Nanobody edits against a bacterial VWA domain-containing protein

The target, a bacterial VWA domain-containing protein: MKKDYLHICVVLDASGSMDHLTQTTQNTFDEFLETQRKFPGKTVFDLFQFSDEVKHLIQKTDLSAVSRKLMSDYVCGGMTAMNDAICTAIDTLGEMFASMPDSERPEKVLVAILTDGEENASQYFSAADVKQKIEHQKNVYSWEFMFLAANQDSVIQGEQIGLAPKDCFDFHANMSGLGTVKEALVERCCAIRTFPDDKNQ

The starting nanobody: QVQLQESGGGLVQAGGSLRLSCAASGSISSTVIYGWYRQAPGKEREFVAAILSTNSTEYADSVKGRFTISRDNAKNTVYLQMNSLKPEDTAVYYCAVYPIKELLVAYWGQGTQVTVSS

Folding the sequences together gives this model.
């Protein structure tokens, strides 16, 4: 694995209930990405958004090579195909890393899932499929996961998809709440980069 | 600026316990990561334990189950409870503070000596 390489993947709710927060969400994530550009080493970003369907909106973007705002194409509308989005993101990243020499694969992988609602539109994957994939990537490849849920008990929802309470974060669906999302993401990435993970030697 | 003062080090027999304290003063935000590191003579400084603002903790394998990190946010103080001490735990112990908004900057204490006799 490549030392000092963090791969960040965000799986982002773009359902109609998120529409009133579209610009705040864009700004929040563009600001988060700016903080990540300050770290030495390699940082690559992927974004999957979900509504009725899943879109791989930002693909394999090296943050040191691209300084422009990245979130402008995020737009909201429709339903909540969350299970399909999580599984598609995991499978896409897994296939991408499997095609790389081991020496070029990211030392650290973070998948952050942000939603303000419950699953209601997936066509291909169940909650059980999500749990199986998350547990596999955590236990075999030591991927890091965050589950950020608005206006609901993220611990209960996260447990159903295989996440421990320490990886689950509640926020309010407003500007202040998205500020706490940014802070949680920044802290998690700082810890991932700074402290050794003995599981991932 | 942040200033850190460690205390609680000393000489102890193998199997004994010590509790280290580190008080942070100055302009410090409430959103910080605390860490403990140690350096034995002739060795590089190594990670011992960390505690996040969420109280999630991480430990080096060599101390897991014997050492416990904790924090008191009202006092801006981090603690390291060290039980079942071994001679190989002999080192200068340093506390560190990582303010989240400064990302790349750790503030370090001057260190406190821990010596474990056989």

The site spans the target's helical residues from E183 to T194 and the following loop, from F195 to Q201, along with T35, F39, E144 and K166. All structures and effects come from computer prediction, not measurement. Each step edits the incumbent, the best nanobody so far.

Step 1 makes T31L in CDR1 and E58R in CDR2. The starting design has no reliable pose, so the old contacts are unknown. The variant scores far above it and becomes the incumbent. L31 rests against target E183, while R58 forms a salt bridge with target E144 and lies against A191 and F195, despite the like charge of R188 nearby. Replacing an acid with a base near E144 plausibly helps, but the edits are not separated.

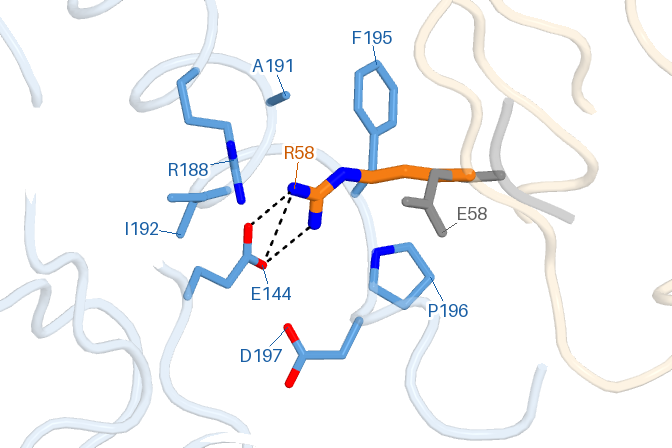
E58R near target E144, R188, A191 and F195, with the old side chain gray, the new one orange and target residues blue. Dashes in these pictures mark polar contacts in a single prediction; the text follows the consensus of the predictions, so the two can differ.

Step 2 pairs I33A in CDR1 with L103Q in CDR3. I33 contacts target E187 and F195, and L103 contacts target K38 and F39. The pair is predicted to impair binding greatly. No dependable pose remains, probably because shortening one side chain and making the other polar removes hydrophobic contact.

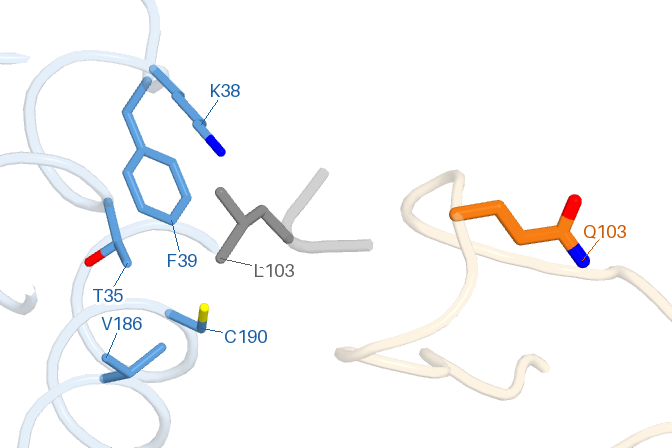
L103Q laid onto the earlier design's pose, near target T35, K38 and F39.

Step 3 combines S53F in CDR2 with Y98W in CDR3. S53 hydrogen-bonds to target E187, and Y98 lies against target T194 and F195. The variant scores about level with the incumbent, and neither edit is kept. F53 retains the backbone bond and contacts target E183 and E187, while W98 keeps the tyrosine's partners. New bonds from binder T54 to E187 may offset the lost serine hydroxyl.

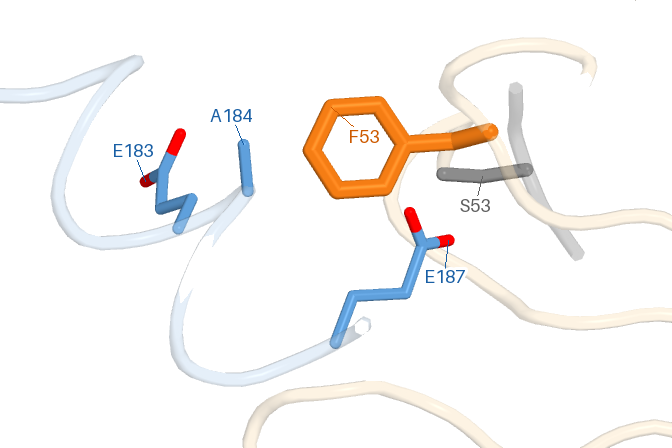
S53F beside target E183, A184 and E187.

Step 4 tries R58H, replacing the arginine that pairs with target E144 and covers A191 and F195. It scores below the incumbent. Histidine keeps only F195, and is probably too short and too weakly charged to hold E144.

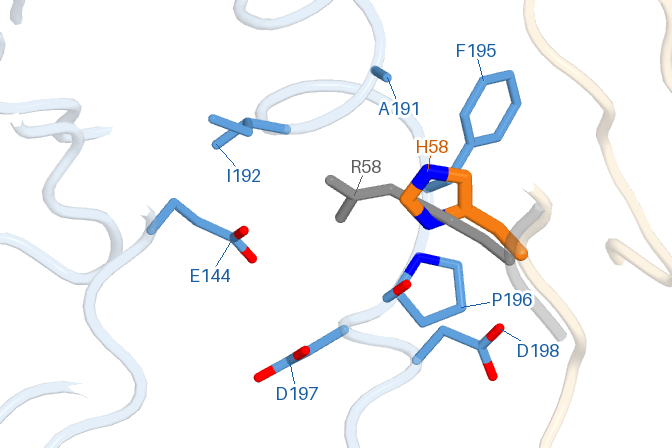
R58H with target E144, A191 and F195.

Step 5 replaces the same salt-bridging arginine through R58T. This is predicted to impair binding. Threonine only grazes target P196 and D198, which suggests that the position needs reach, charge or both.

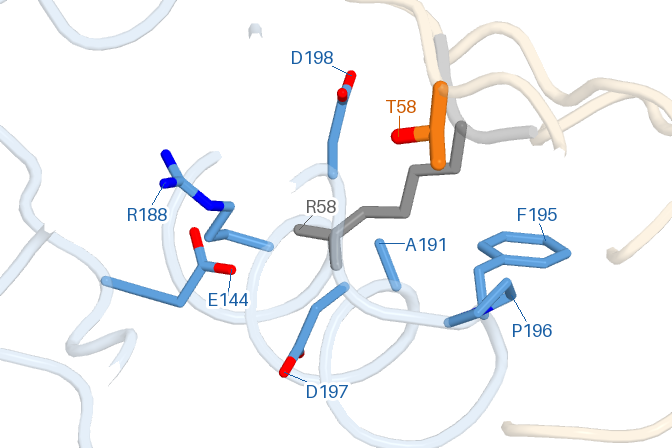
R58T with target E144, P196 and D198.

Step 6 makes L104G in CDR3, removing a side chain that contacts target F39. It scores above the incumbent and is carried forward. G104 has no stable contact, but binder I33 gains target C190, and binder L103 trades target K38 for V186. A small, flexible residue may let its neighbours settle against the helix.

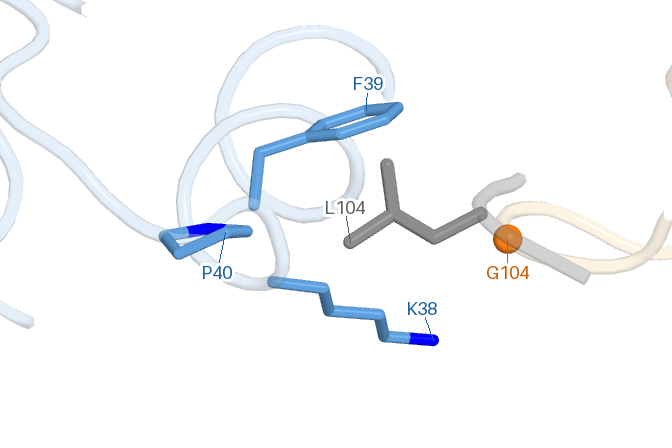
L104G near target K38, F39 and P40.

Step 7 joins T54A in CDR2 with Y98F. T54 contacts target F169, and Y98 contacts target T194 and F195. The result scores below the incumbent. A54 only brushes target F169 and E187, F98 keeps both partners, and binder L103 loses target V186. Looser packing or the missing hydroxyls could be responsible.

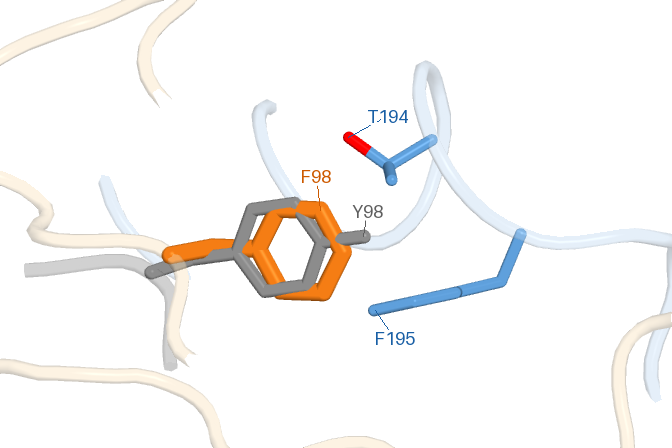
Y98F beside target T194 and F195.

Step 8 introduces S56R in CDR2, where serine lightly touches target K166, and Y98V, where the ring meets target T194 and F195. Predicted binding is greatly impaired. R56 forms a salt bridge with target D167 and bonds to the K166 backbone, but sits near the positive charges of K166 and R188. V98 contacts target C190 and F195. Binder Y37 and R58 gain bonds to the target backbone, while binder K64 loses its salt bridge to target D198. Repulsion, the lost ring and the lost bridge may outweigh the gains.

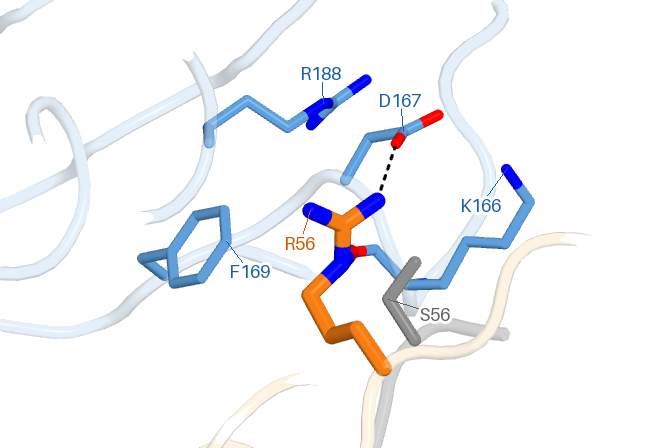
S56R among target K166, D167, F169 and R188.

Step 9 makes T54N and Y98W, at residues that contact target F169 and target T194 and F195, respectively. The pair is predicted to improve binding, and both edits join the incumbent. N54 skims target K166 and E187, and W98 has the same partners as tyrosine. The larger ring may cover them better, but Y98W brought no net gain alongside S53F, so it cannot take sole credit.

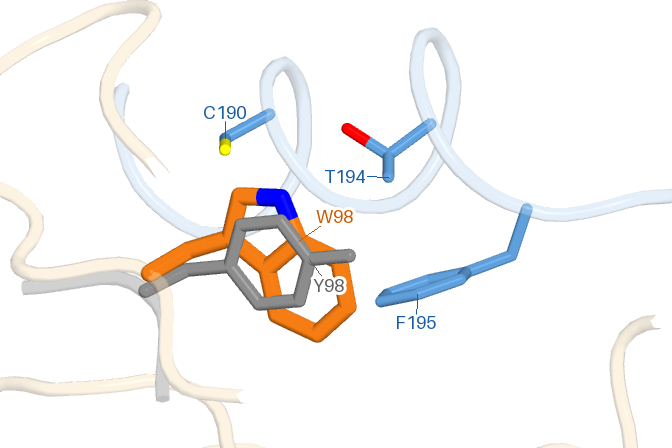
Y98W with target C190, T194 and F195.

Step 10 is R58D. The arginine now contacts target D198 as well as E144, A191 and F195. The variant scores far below the incumbent and cannot be placed with confidence. A short acid would likely lose the packing and be repelled by E144 and D198.

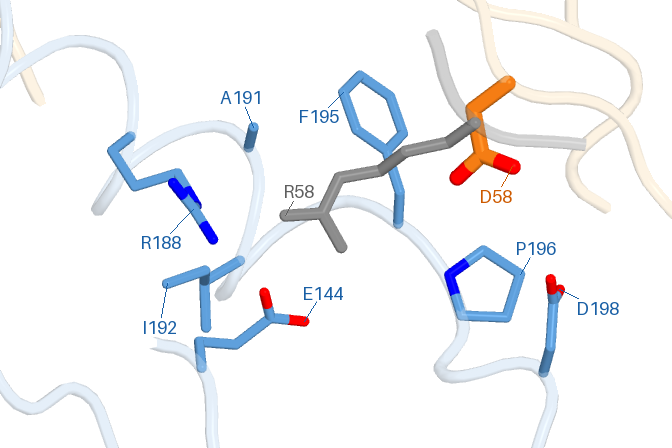
R58D near target E144, F195 and D198.

Step 11 couples A50F in CDR2 with L103D. A50 sits against target F195, and L103 against target T35 and F39. Together they are predicted to impair binding severely, leaving the pose uncertain. Phenylalanine may crowd F195, and aspartate is a poor partner for the F39 ring; either could suffice.

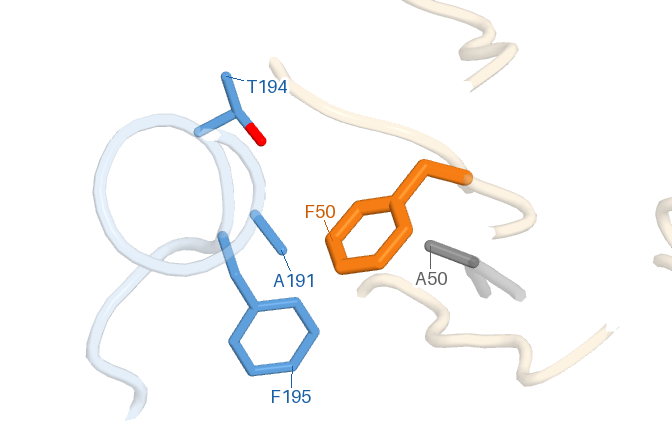
A50F near target A191, T194 and F195.

Step 12 tests R58N at the contact with target E144, A191, F195 and D198. It scores far below the incumbent, with no reliable pose. Asparagine is neutral, so losing the arginine appears costly even without added repulsion.

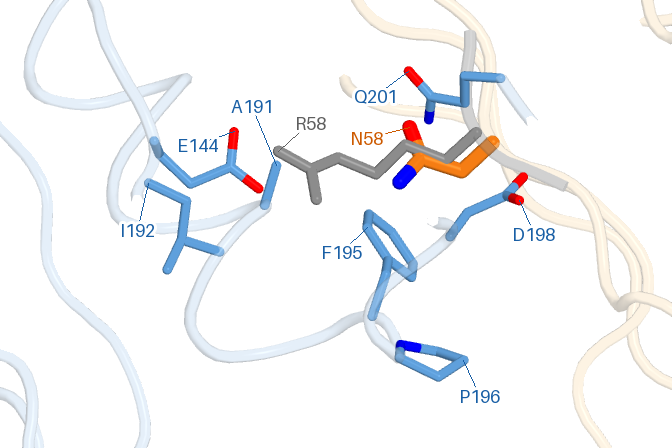
R58N with target E144, A191, F195 and D198.

Step 13 makes A50L and N54W. A50 contacts target F195, while N54 lies at the fringe of target K166 and E187. The variant falls far below the incumbent and has no well-defined pose. Crowding at position 50 is a plausible cause, though the tryptophan may also be hard to accommodate.

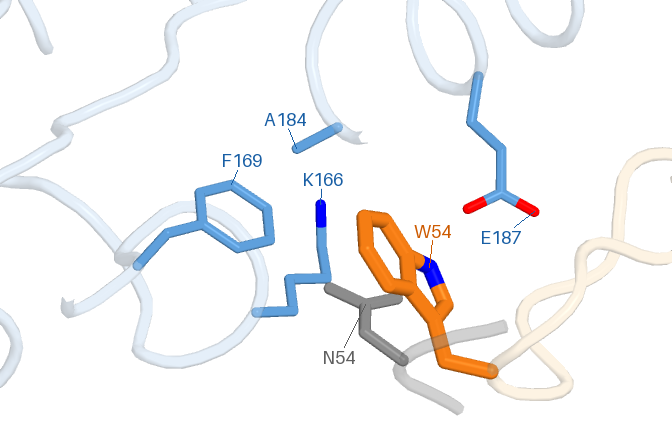
N54W near target K166, F169 and E187.

Step 14 brings N54D and Y59D into CDR2. N54 lightly touches target K166 and E187, and Y59 makes a backbone hydrogen bond to target D198. The edits greatly impair predicted binding. D54 sits near the like charge of E187, D59 has no lasting contact, and binder R58 loses D198. Both acids probably suit this acidic surface poorly.

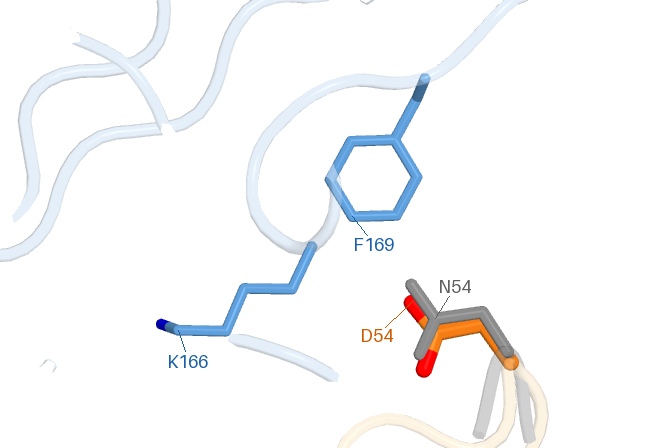
N54D near target K166 and F169.

Step 15 swaps neighbours with R58Y and Y59R, changing the residues that pair with target E144 and bond to target D198. The swap scores below the incumbent. Y58 still covers target A191 and F195 but has no salt bridge, and R59 only grazes D198. Moving the charge one position along apparently does not replace it.

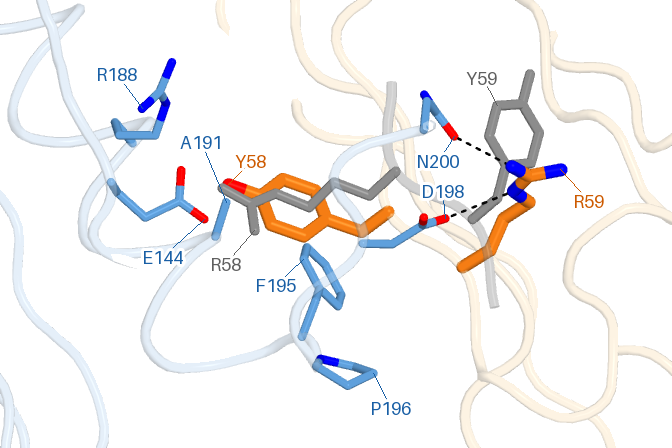
R58Y and Y59R with target E144, A191, F195 and D198.

Step 16 makes W98V and K101L in CDR3. W98 contacts target T194 and F195, and K101 has no consistent partner. This design scores far below the incumbent. V98 keeps both partners and L101 finds none. Binder Y37, R58 and A96 make new contacts around T194 and F195, but R58 stops packing against F195 and D198, and binder K64 loses its bridge to D198. Both valine variants lose that bridge, hinting that a ring at 98 helps seat the target loop.

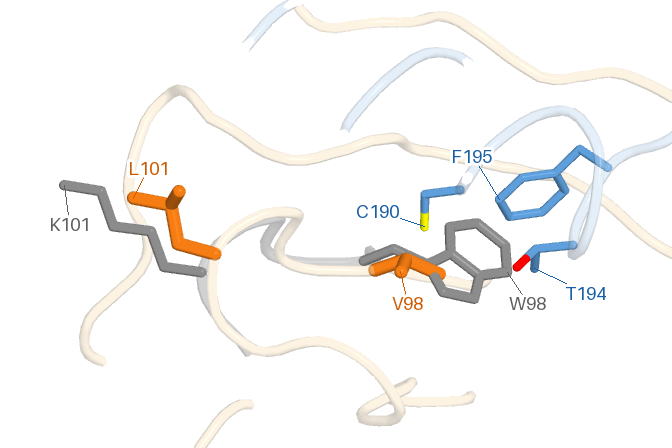
W98V and K101L with target C190, T194 and F195.

Step 17 applies R58T to the present incumbent, whose arginine reaches target E144, A191, F195 and D198. The predicted impairment is large, greater than in step 5. Threonine contacts only D198, so the lost salt bridge and packing are again the likely cost.

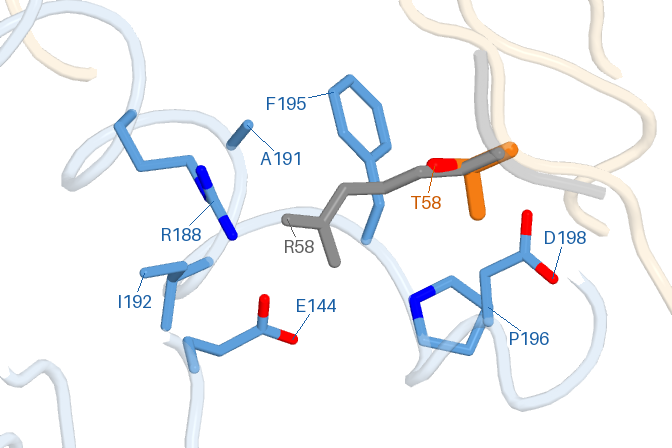
R58T near target E144, A191, F195 and D198.

Step 18 combines A50M, at the contact with target F195, and Y59H, at the backbone bond to target D198. It scores far below the incumbent. The pose shifts: M50 meets target A191, H59 has no stable contact, binder I33 and R58 both lose F195, and R58 also loses D198. The longer side chain at 50 may push the nanobody off F195.

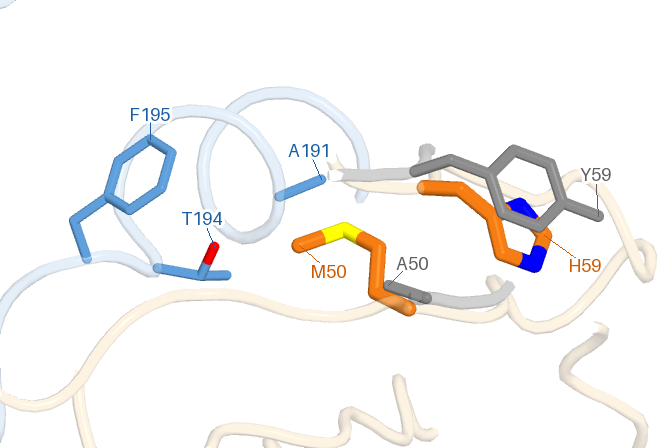
A50M and Y59H with target A191, T194 and F195.

The best design comes from step 9 and carries T31L, T54N, E58R, Y98W and L104G. It scores far above the start, and its interface is confidently predicted.

Its sequence: QVQLQESGGGLVQAGGSLRLSCAASGSISSLVIYGWYRQAPGKEREFVAAILSNNSTRYADSVKGRFTISRDNAKNTVYLQMNSLKPEDTAVYYCAVWPIKELGVAYWGQGTQVTVSS

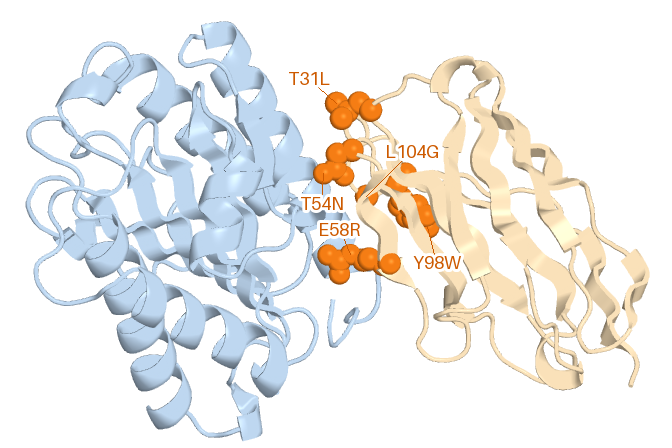
The final complex, with the target pale blue, the binder pale orange and side chains that differ from the start as orange spheres.

The predictions favor a binder that surrounds target F195, here with I33, A50, R58, W98 and the framework residues Y37 and F47. Along the helix, binder L31, L52 and I100 supply nonpolar contact and S53 hydrogen-bonds to target E187. Binder Y59 and K64 hold target D198, and binder L103 covers target T35 and F39.

The clearest preference is for arginine at binder position 58, long enough to cross target A191 and F195 and charged to pair with E144. Every replacement scores lower. Glycine over leucine at 104 is also supported by a single edit. Paired edits suggest, less firmly, a small residue at 50, a large aromatic at 98 and hydrophobic side chains at 33 and 103. On the same evidence, the predictions disfavor bulk at 50, valine at 98, arginine at 56 and acids at 54, 59 or 103.